The surface of the toxin RelE covered by this nanobody was mostly helical, with a stretch of β-strand along one side and a short loop between the helices. It mixed exposed hydrophobic side chains with polar and charged ones, several of them acidic.

RelE sequence: MKVREVIAYKNYFEDFLMAQPRKVQDKIFKIIEAIETLERVPSNYLKSMEGTNGLYEARIQLASNIWRVFCFFDNGKLVILLNGFQKKTQKTPKNELEKALRLMNQYYQEKSNENGN

Starting nanobody sequence: QVQLQESGGGLVQPGGSLRLSCAASGFTVNSYDMSWVRQAPGEGREWVSHISPGSGRTYYARSVKGRFTIARDNVKNTLYLLMDSLKSDDTAVYYCARGGSKSILKFRPEHWGQGTQVTVSS

The predicted pose of the binder on its target:
Amino acid sequence: MKVREVIAYKNYFEDFLMAQPRKVQDKIFKIIEAIETLERVPSNYLKSMEGTNGLYEARIQLASNIWRVFCFFDNGKLVILLNGFQKKTQKTPKNELEKALRLMNQYYQEKSNENGN
Amino acid sequence: QVQLQESGGGLVQPGGSLRLSCAASGFTVNSYDMSWVRQAPGEGREWVSHISPGSGRTYYARSVKGRFTIARDNVKNTLYLLMDSLKSDDTAVYYCARGGSKSILKFRPEHWGQGTQVTVSS
Repeated sequence: MKVREVIAYKNYFEDFLMAQPRKVQDKIFKIIEAIETLERVPSNYLKSMEGTNGLYEARIQLASNIWRVFCFFDNGKLVILLNGFQKKTQKTPKNELEKALRLMNQYYQEKSNENGN
Repeated sequence: QVQLQESGGGLVQPGGSLRLSCAASGFTVNSYDMSWVRQAPGEGREWVSHISPGSGRTYYARSVKGRFTIARDNVKNTLYLLMDSLKSDDTAVYYCARGGSKSILKFRPEHWGQGTQVTVSS
């Protein structure tokens, strides 16, 4: 039974997903399923990004390789997926984090324009 | 009922070409994410190609990029995989798959065809 809905903002997540090998895609879907179905998602699957005013990272690991998908919650039970990347060092790439913040802002600006009419 | 039926497989020499077809019923192919997935003997399923609904963004696995083309015919409600420059490594059962109806589930295959065999051998 799903407790959340997960959607993607434009094509950013799809572009990332389709660039990954099947095994990685399968693991990404397992993490998304966990976000959809678990009342409380473990922090090793989904963790808030401190200092970002609501950005989260979905955390995907397969053996020694690590991927992240940035996302956020819109009105509680809706999760919006943004960009993803493969983590090559222990540090989150600054350009990927800045992109996620811009995309989150764009989402809310577009939503405000729809509701304002 | 959602149904998918693949056809067009066969035996072909290396360097040859095939066109696979996937006839769909119970839904409009233009409205769903559609994929081709293959399975070689003794192996798991491998994603080959994907086409998004509407304007139809296409995606290809690295192993087939530049050689395969995914396309659809909205009049015939049919998905195609045009395969050129075939190699022995392309030998597999090829499946047509439709994504789910909800947002993110649309990338996750939920309906599968029976598959069509492609054999590339000299």

All structures and binding effects described here were predicted by computation, and none was measured at the bench. Residues are numbered sequentially along each chain, without an antibody numbering scheme. Each mutant was built on the best design so far, the incumbent, and compared with it.

His50Tyr, in the nanobody's CDR2, ranked lower than the starting design. Neither molecule could be placed reliably on RelE, so there were no contacts to explain the cost of the larger ring.

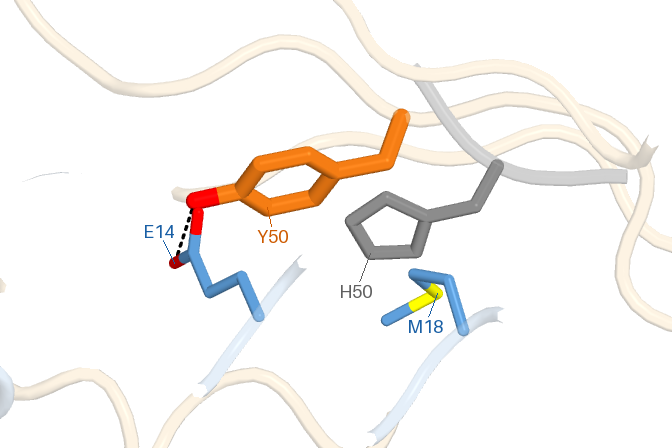
His50Tyr with RelE Glu14 and Met18, showing the old side chain in gray, the new one in orange and the target residues in blue. Here and below, any dashes link polar atoms that lie close in one sampled model; the discussion ignores those that don't recur across predictions.

Ser103Lys, in CDR3, was disfavored by the calculation. It exchanged a small hydroxyl for a long, positively charged side chain, but the binding mode remained undefined and offered no structural reason. The starting design stayed the incumbent.

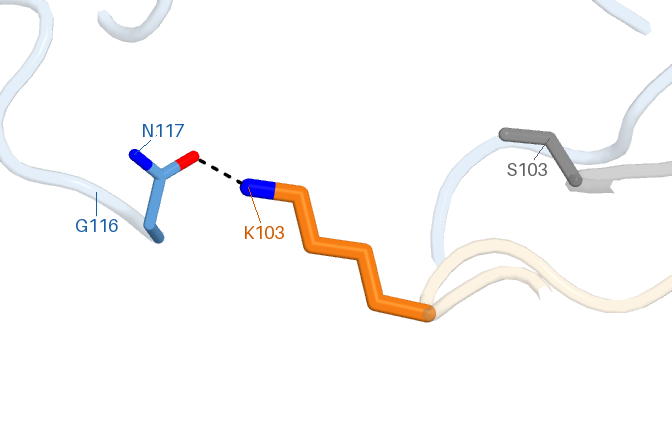
Ser103Lys with RelE Gly116 and Asn117, the old binder superposed on the new pose.

Ile104Val + Leu105Met, both in CDR3, gave a predicted gain and became the incumbent. The nanobody now took up a defined position. Its Val104 made a main-chain hydrogen bond to the backbone of RelE Val6 and packed against the target's Val6, Ile7, Ala8, Phe13, Ile32 and Leu81. Next to it, Met105 lay on RelE's helical Phe29, Ile32 and Glu33. Valine keeps isoleucine's strand-favoring branch with one carbon fewer, which may have let the backbones approach, although this mutant could not separate the two mutations.

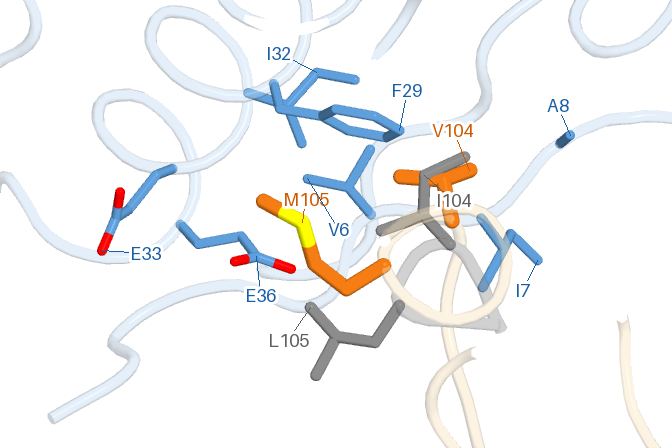
Ile104Val + Leu105Met with RelE Val6, Ile7, Ala8, Phe29, Ile32, Glu33 and Glu36.

Tyr59Lys, in CDR2, caused a large predicted loss. The tyrosine had rested on RelE Glu14 and Met18 and hydrogen-bonded to Asp15, whereas the lysine mutant had no dependable placement. A positive charge looks reasonable beside two acids, but it apparently could not replace a flat ring tipped with a hydroxyl.

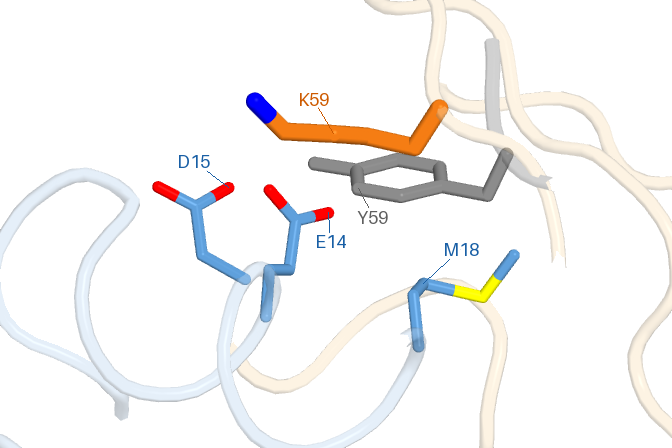
Tyr59Lys beside RelE Glu14, Asp15 and Met18.

With Arg108Ser, in CDR3, predicted affinity decreased. The arginine had lain against RelE Phe29 and formed a salt bridge with Glu33. Serine is uncharged and probably too short to reach either partner, and the mutant's position on the target became uncertain.

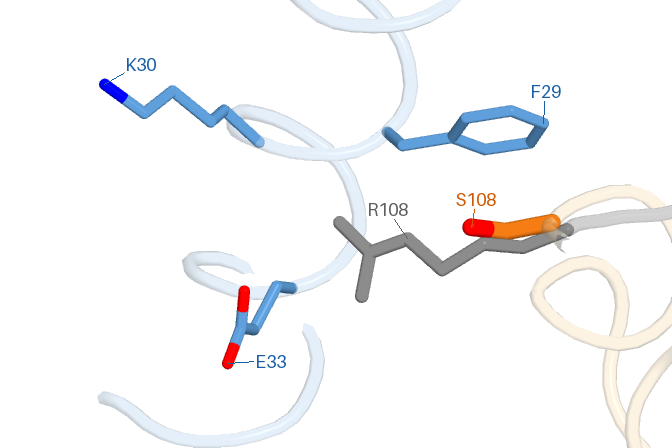
Arg108Ser with RelE Phe29, Lys30 and Glu33.

Phe107Met, in CDR3, was favored by the calculation and carried forward. Methionine touched the same RelE residues as the ring had, namely Phe13, Glu14, Leu17, Met18 and Phe29, while the nanobody's Met105 lost its contact with the target's Glu33. The contacts alone did not explain the gain. A flexible chain may simply have fitted this largely hydrophobic patch more comfortably than a rigid ring.

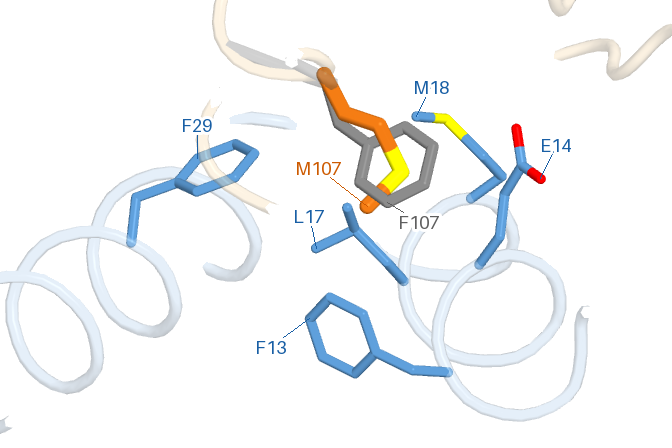
Phe107Met among RelE Phe13, Glu14, Leu17, Met18 and Phe29.

Arg57Gln + Tyr59Leu, both in CDR2, ranked far lower. In the incumbent, Arg57 had packed against RelE Asn11 and formed a salt bridge with Asp15, while Tyr59 hydrogen-bonded to that same aspartate and covered the target's Glu14 and Met18. The mutant could not be placed with confidence. Removing both the charge and the hydroxyl that served Asp15 was a likely cause, though the share of each mutation was unknown.

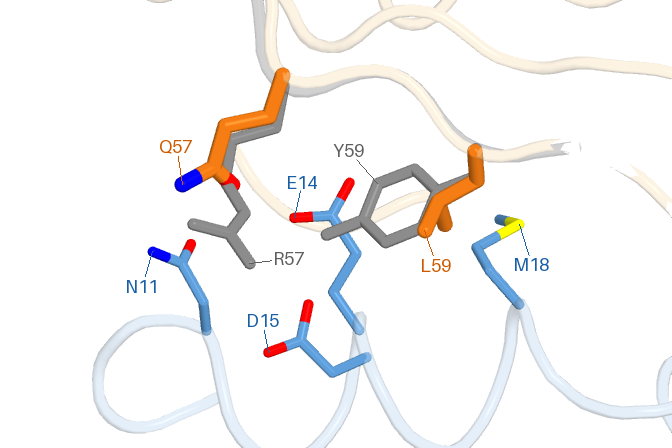
Arg57Gln + Tyr59Leu superposed on the earlier design's pose, with RelE Asn11, Glu14, Asp15 and Met18.

His50Phe + Met105Ser, spanning CDR2 and CDR3, made the modelled interaction much weaker. His50 had touched RelE Met18, and Met105 had covered RelE Phe29 and Ile32, but no trustworthy binding mode survived the changes. A small polar serine would be expected to leave that hydrophobic surface bare, and the larger ring at position 50 may also have contributed.

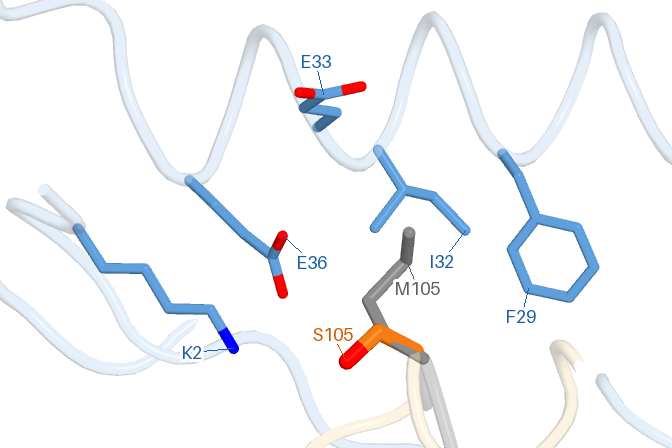
Met105Ser with RelE Lys2, Phe29, Ile32, Glu33 and Glu36.

Ser103Gly + Met105Leu, both in CDR3, ranked higher and took over as the incumbent. The serine's hydrogen bond to RelE Glu36 disappeared, and the glycine only grazed the target's Val6. Leucine kept the packing on RelE Phe29 and Ile32 and added Glu33. The gain could have come from that contact, or from glycine freeing the backbone beside the nanobody's Val104.

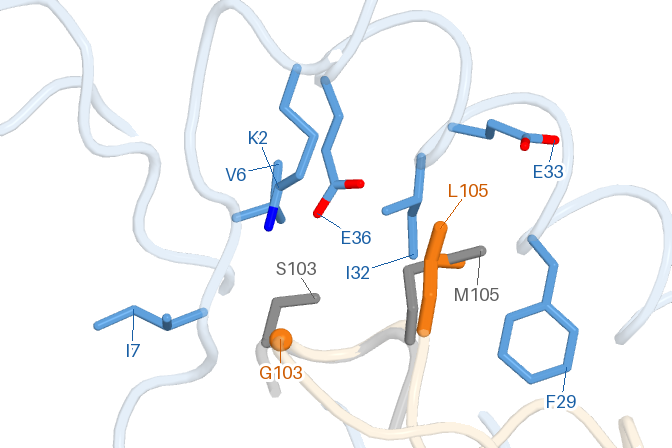
Ser103Gly + Met105Leu with RelE Lys2, Val6, Ile7, Phe29, Ile32, Glu33 and Glu36.

Met107Phe, which returned the original CDR3 ring, was strongly disfavored. Phenylalanine kept methionine's contacts with RelE Phe13, Glu14, Leu17 and Phe29 and even added Met18, but the nanobody's framework Trp47 lost its hydrogen bond to the backbone of RelE Gln20. The ring may have pushed the neighboring interface out of position. Methionine, now preferred in two backgrounds, stayed.

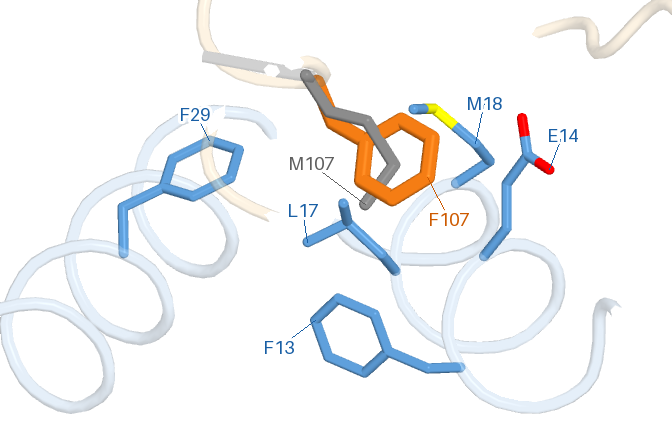
Met107Phe among RelE Phe13, Glu14, Leu17, Met18 and Phe29.

Leu105Met, in CDR3, increased predicted affinity and was kept. Both side chains touched RelE Phe29, Ile32 and Glu33, so any advantage of the longer, unbranched methionine presumably lay in finer details of fit. The new incumbent differed from the earlier Phe107Met mutant only by Ser103Gly. That comparison credited the glycine with the gain from Ser103Gly + Met105Leu, despite the hydrogen bond it gave up.

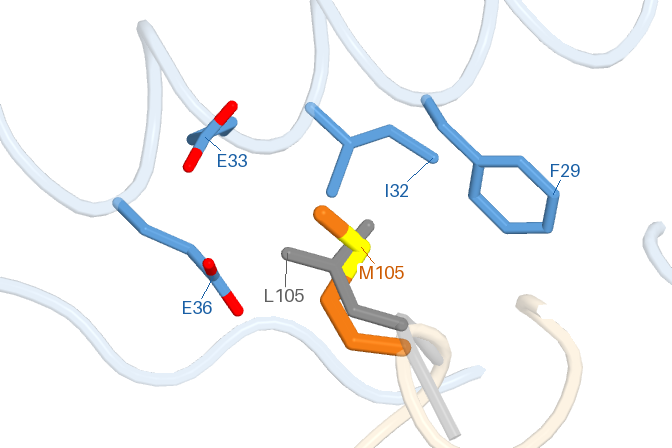
Leu105Met against RelE Phe29, Ile32, Glu33 and Glu36.

Arg108Tyr, in CDR3, produced a predicted loss. Tyrosine still lay on RelE Phe29 and found a hydrogen bond to Asp26, but the salt bridge to Glu33 was gone. The nanobody's Arg45 also lost touch with RelE Arg22, and its Met107 with RelE Phe29. The new hydrogen bond seemingly did not repay the lost charge pair and packing.

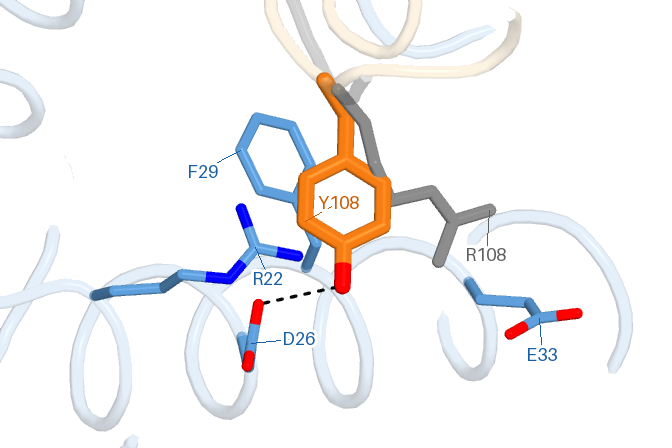
Arg108Tyr with RelE Arg22, Asp26, Phe29 and Glu33.

His50Tyr + Ser52Gln, both in CDR2, ranked below the incumbent. Locally the interface looked richer: tyrosine retained the contact with RelE Met18 and added packing and a hydrogen bond to Glu14, while glutamine kept serine's hydrogen bond to Glu14 and reached Asn11 too. However, the nanobody's Tyr59 lost its own hydrogen bond to Glu14, and its Arg45 and Trp47 came away from RelE Arg22 and Pro21, respectively. The larger side chains may have made their contacts at the expense of better ones.

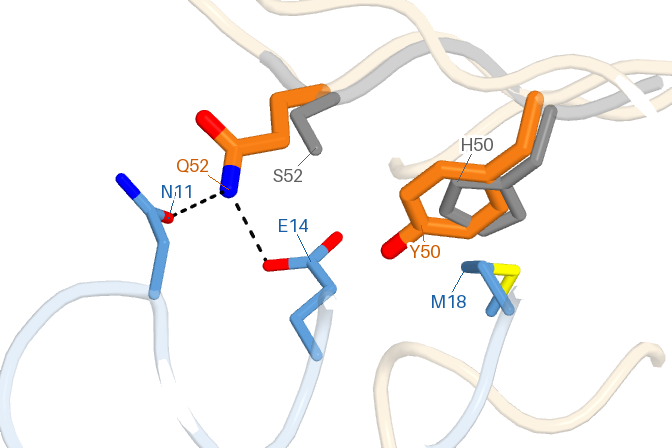
His50Tyr + Ser52Gln with RelE Asn11, Glu14 and Met18.

Tyr59Arg, in CDR2, sharply decreased predicted affinity. Arginine replaced the hydrogen bonds to RelE Glu14 and Asp15 with salt bridges and still touched Met18, which the nanobody's Met107 now reached as well. Yet framework Trp47 lost its hydrogen bond to RelE Gln20 and its packing on Pro21 and Arg22. As with lysine, complementary charge seemed a poor substitute for the tyrosine ring, which may have helped seat the adjacent framework.

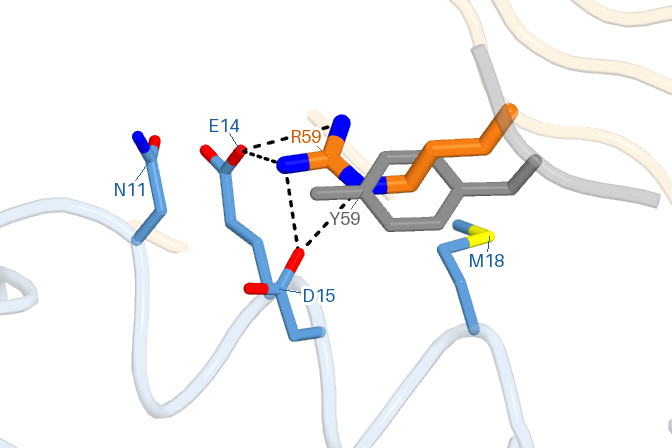
Tyr59Arg beside RelE Asn11, Glu14, Asp15 and Met18.

Asp33Tyr + Gly103Ile, in CDR1 and CDR3, was heavily disfavored by the calculation. The nanobody's Asp33 had sat near the like charge of RelE Glu14, and Gly103 had just brushed the target's Val6 and Ile7. Removing the repulsion might have helped, but the mutant had no reliable placement. A branched residue could have restricted the loop at 103, or tyrosine could have crowded position 33, and the two effects were not separable.

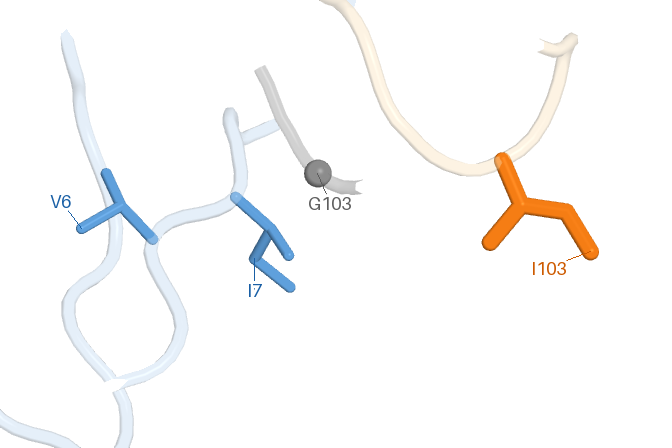
Gly103Ile with RelE Val6 and Ile7, the mutant superposed on the earlier design's pose.

With Arg108Asn, in CDR3, the modelled interaction became far weaker. Asparagine made no persistent contact where arginine had engaged RelE Phe29 and Glu33. The nanobody shifted, and its Arg45 and Trp47 lost their packing on RelE Arg22 and Pro21, respectively. Taken with serine and tyrosine, this suggested that the position needed both reach and positive charge.

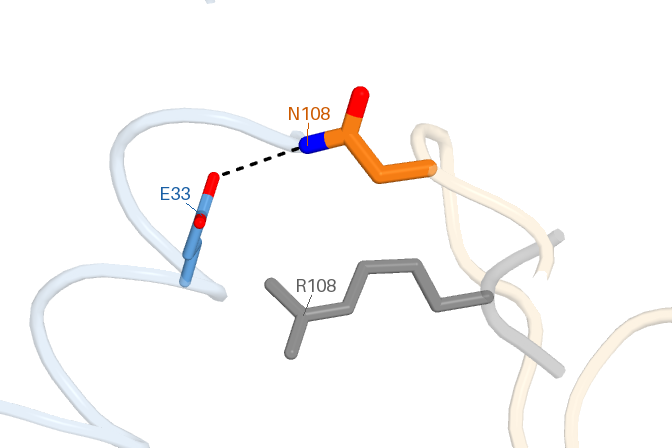
Arg108Asn with RelE Glu33, the old binder superposed on the new pose.

The best design overall carried Ser103Gly + Ile104Val + Leu105Met + Phe107Met, all in CDR3. It ranked far higher than the start, and its interface was predicted with confidence.

Final nanobody sequence: QVQLQESGGGLVQPGGSLRLSCAASGFTVNSYDMSWVRQAPGEGREWVSHISPGSGRTYYARSVKGRFTIARDNVKNTLYLLMDSLKSDDTAVYYCARGGSKGVMKMRPEHWGQGTQVTVSS

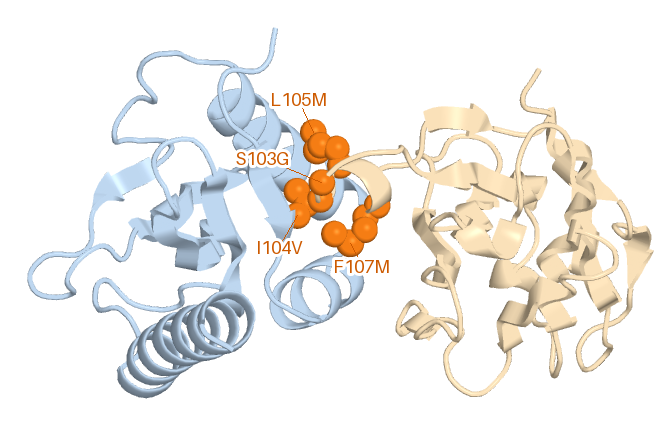
The whole final complex, with RelE in pale blue, the nanobody in pale orange and the side chains that differ from the start as orange spheres.

Against this face of RelE, the predictions favored a CDR3 that paired with the strand and covered the hydrophobic surface beside it. The nanobody's Val104 supplied the backbone pairing and compact packing, although its mutation was never tested alone. Methionine was preferred to leucine at 105 and to phenylalanine at 107, and glycine suited 103. Position 108 was best served by arginine, lying across RelE Phe29 to reach Glu33.

In CDR2, the calculation favored keeping Tyr59 over RelE Glu14, Asp15 and Met18, accompanied by a positive Arg57 and the modestly sized His50 and Ser52. Framework Arg45 and Trp47 completed the interface around RelE Gln20 to Arg22. The changes to avoid, as predicted, were a positive charge at 59, a neutral residue at 108, bulk at 50 or 103, and probably a small polar residue at 105. Extra local contacts did not raise predicted affinity when the framework lost some of its own.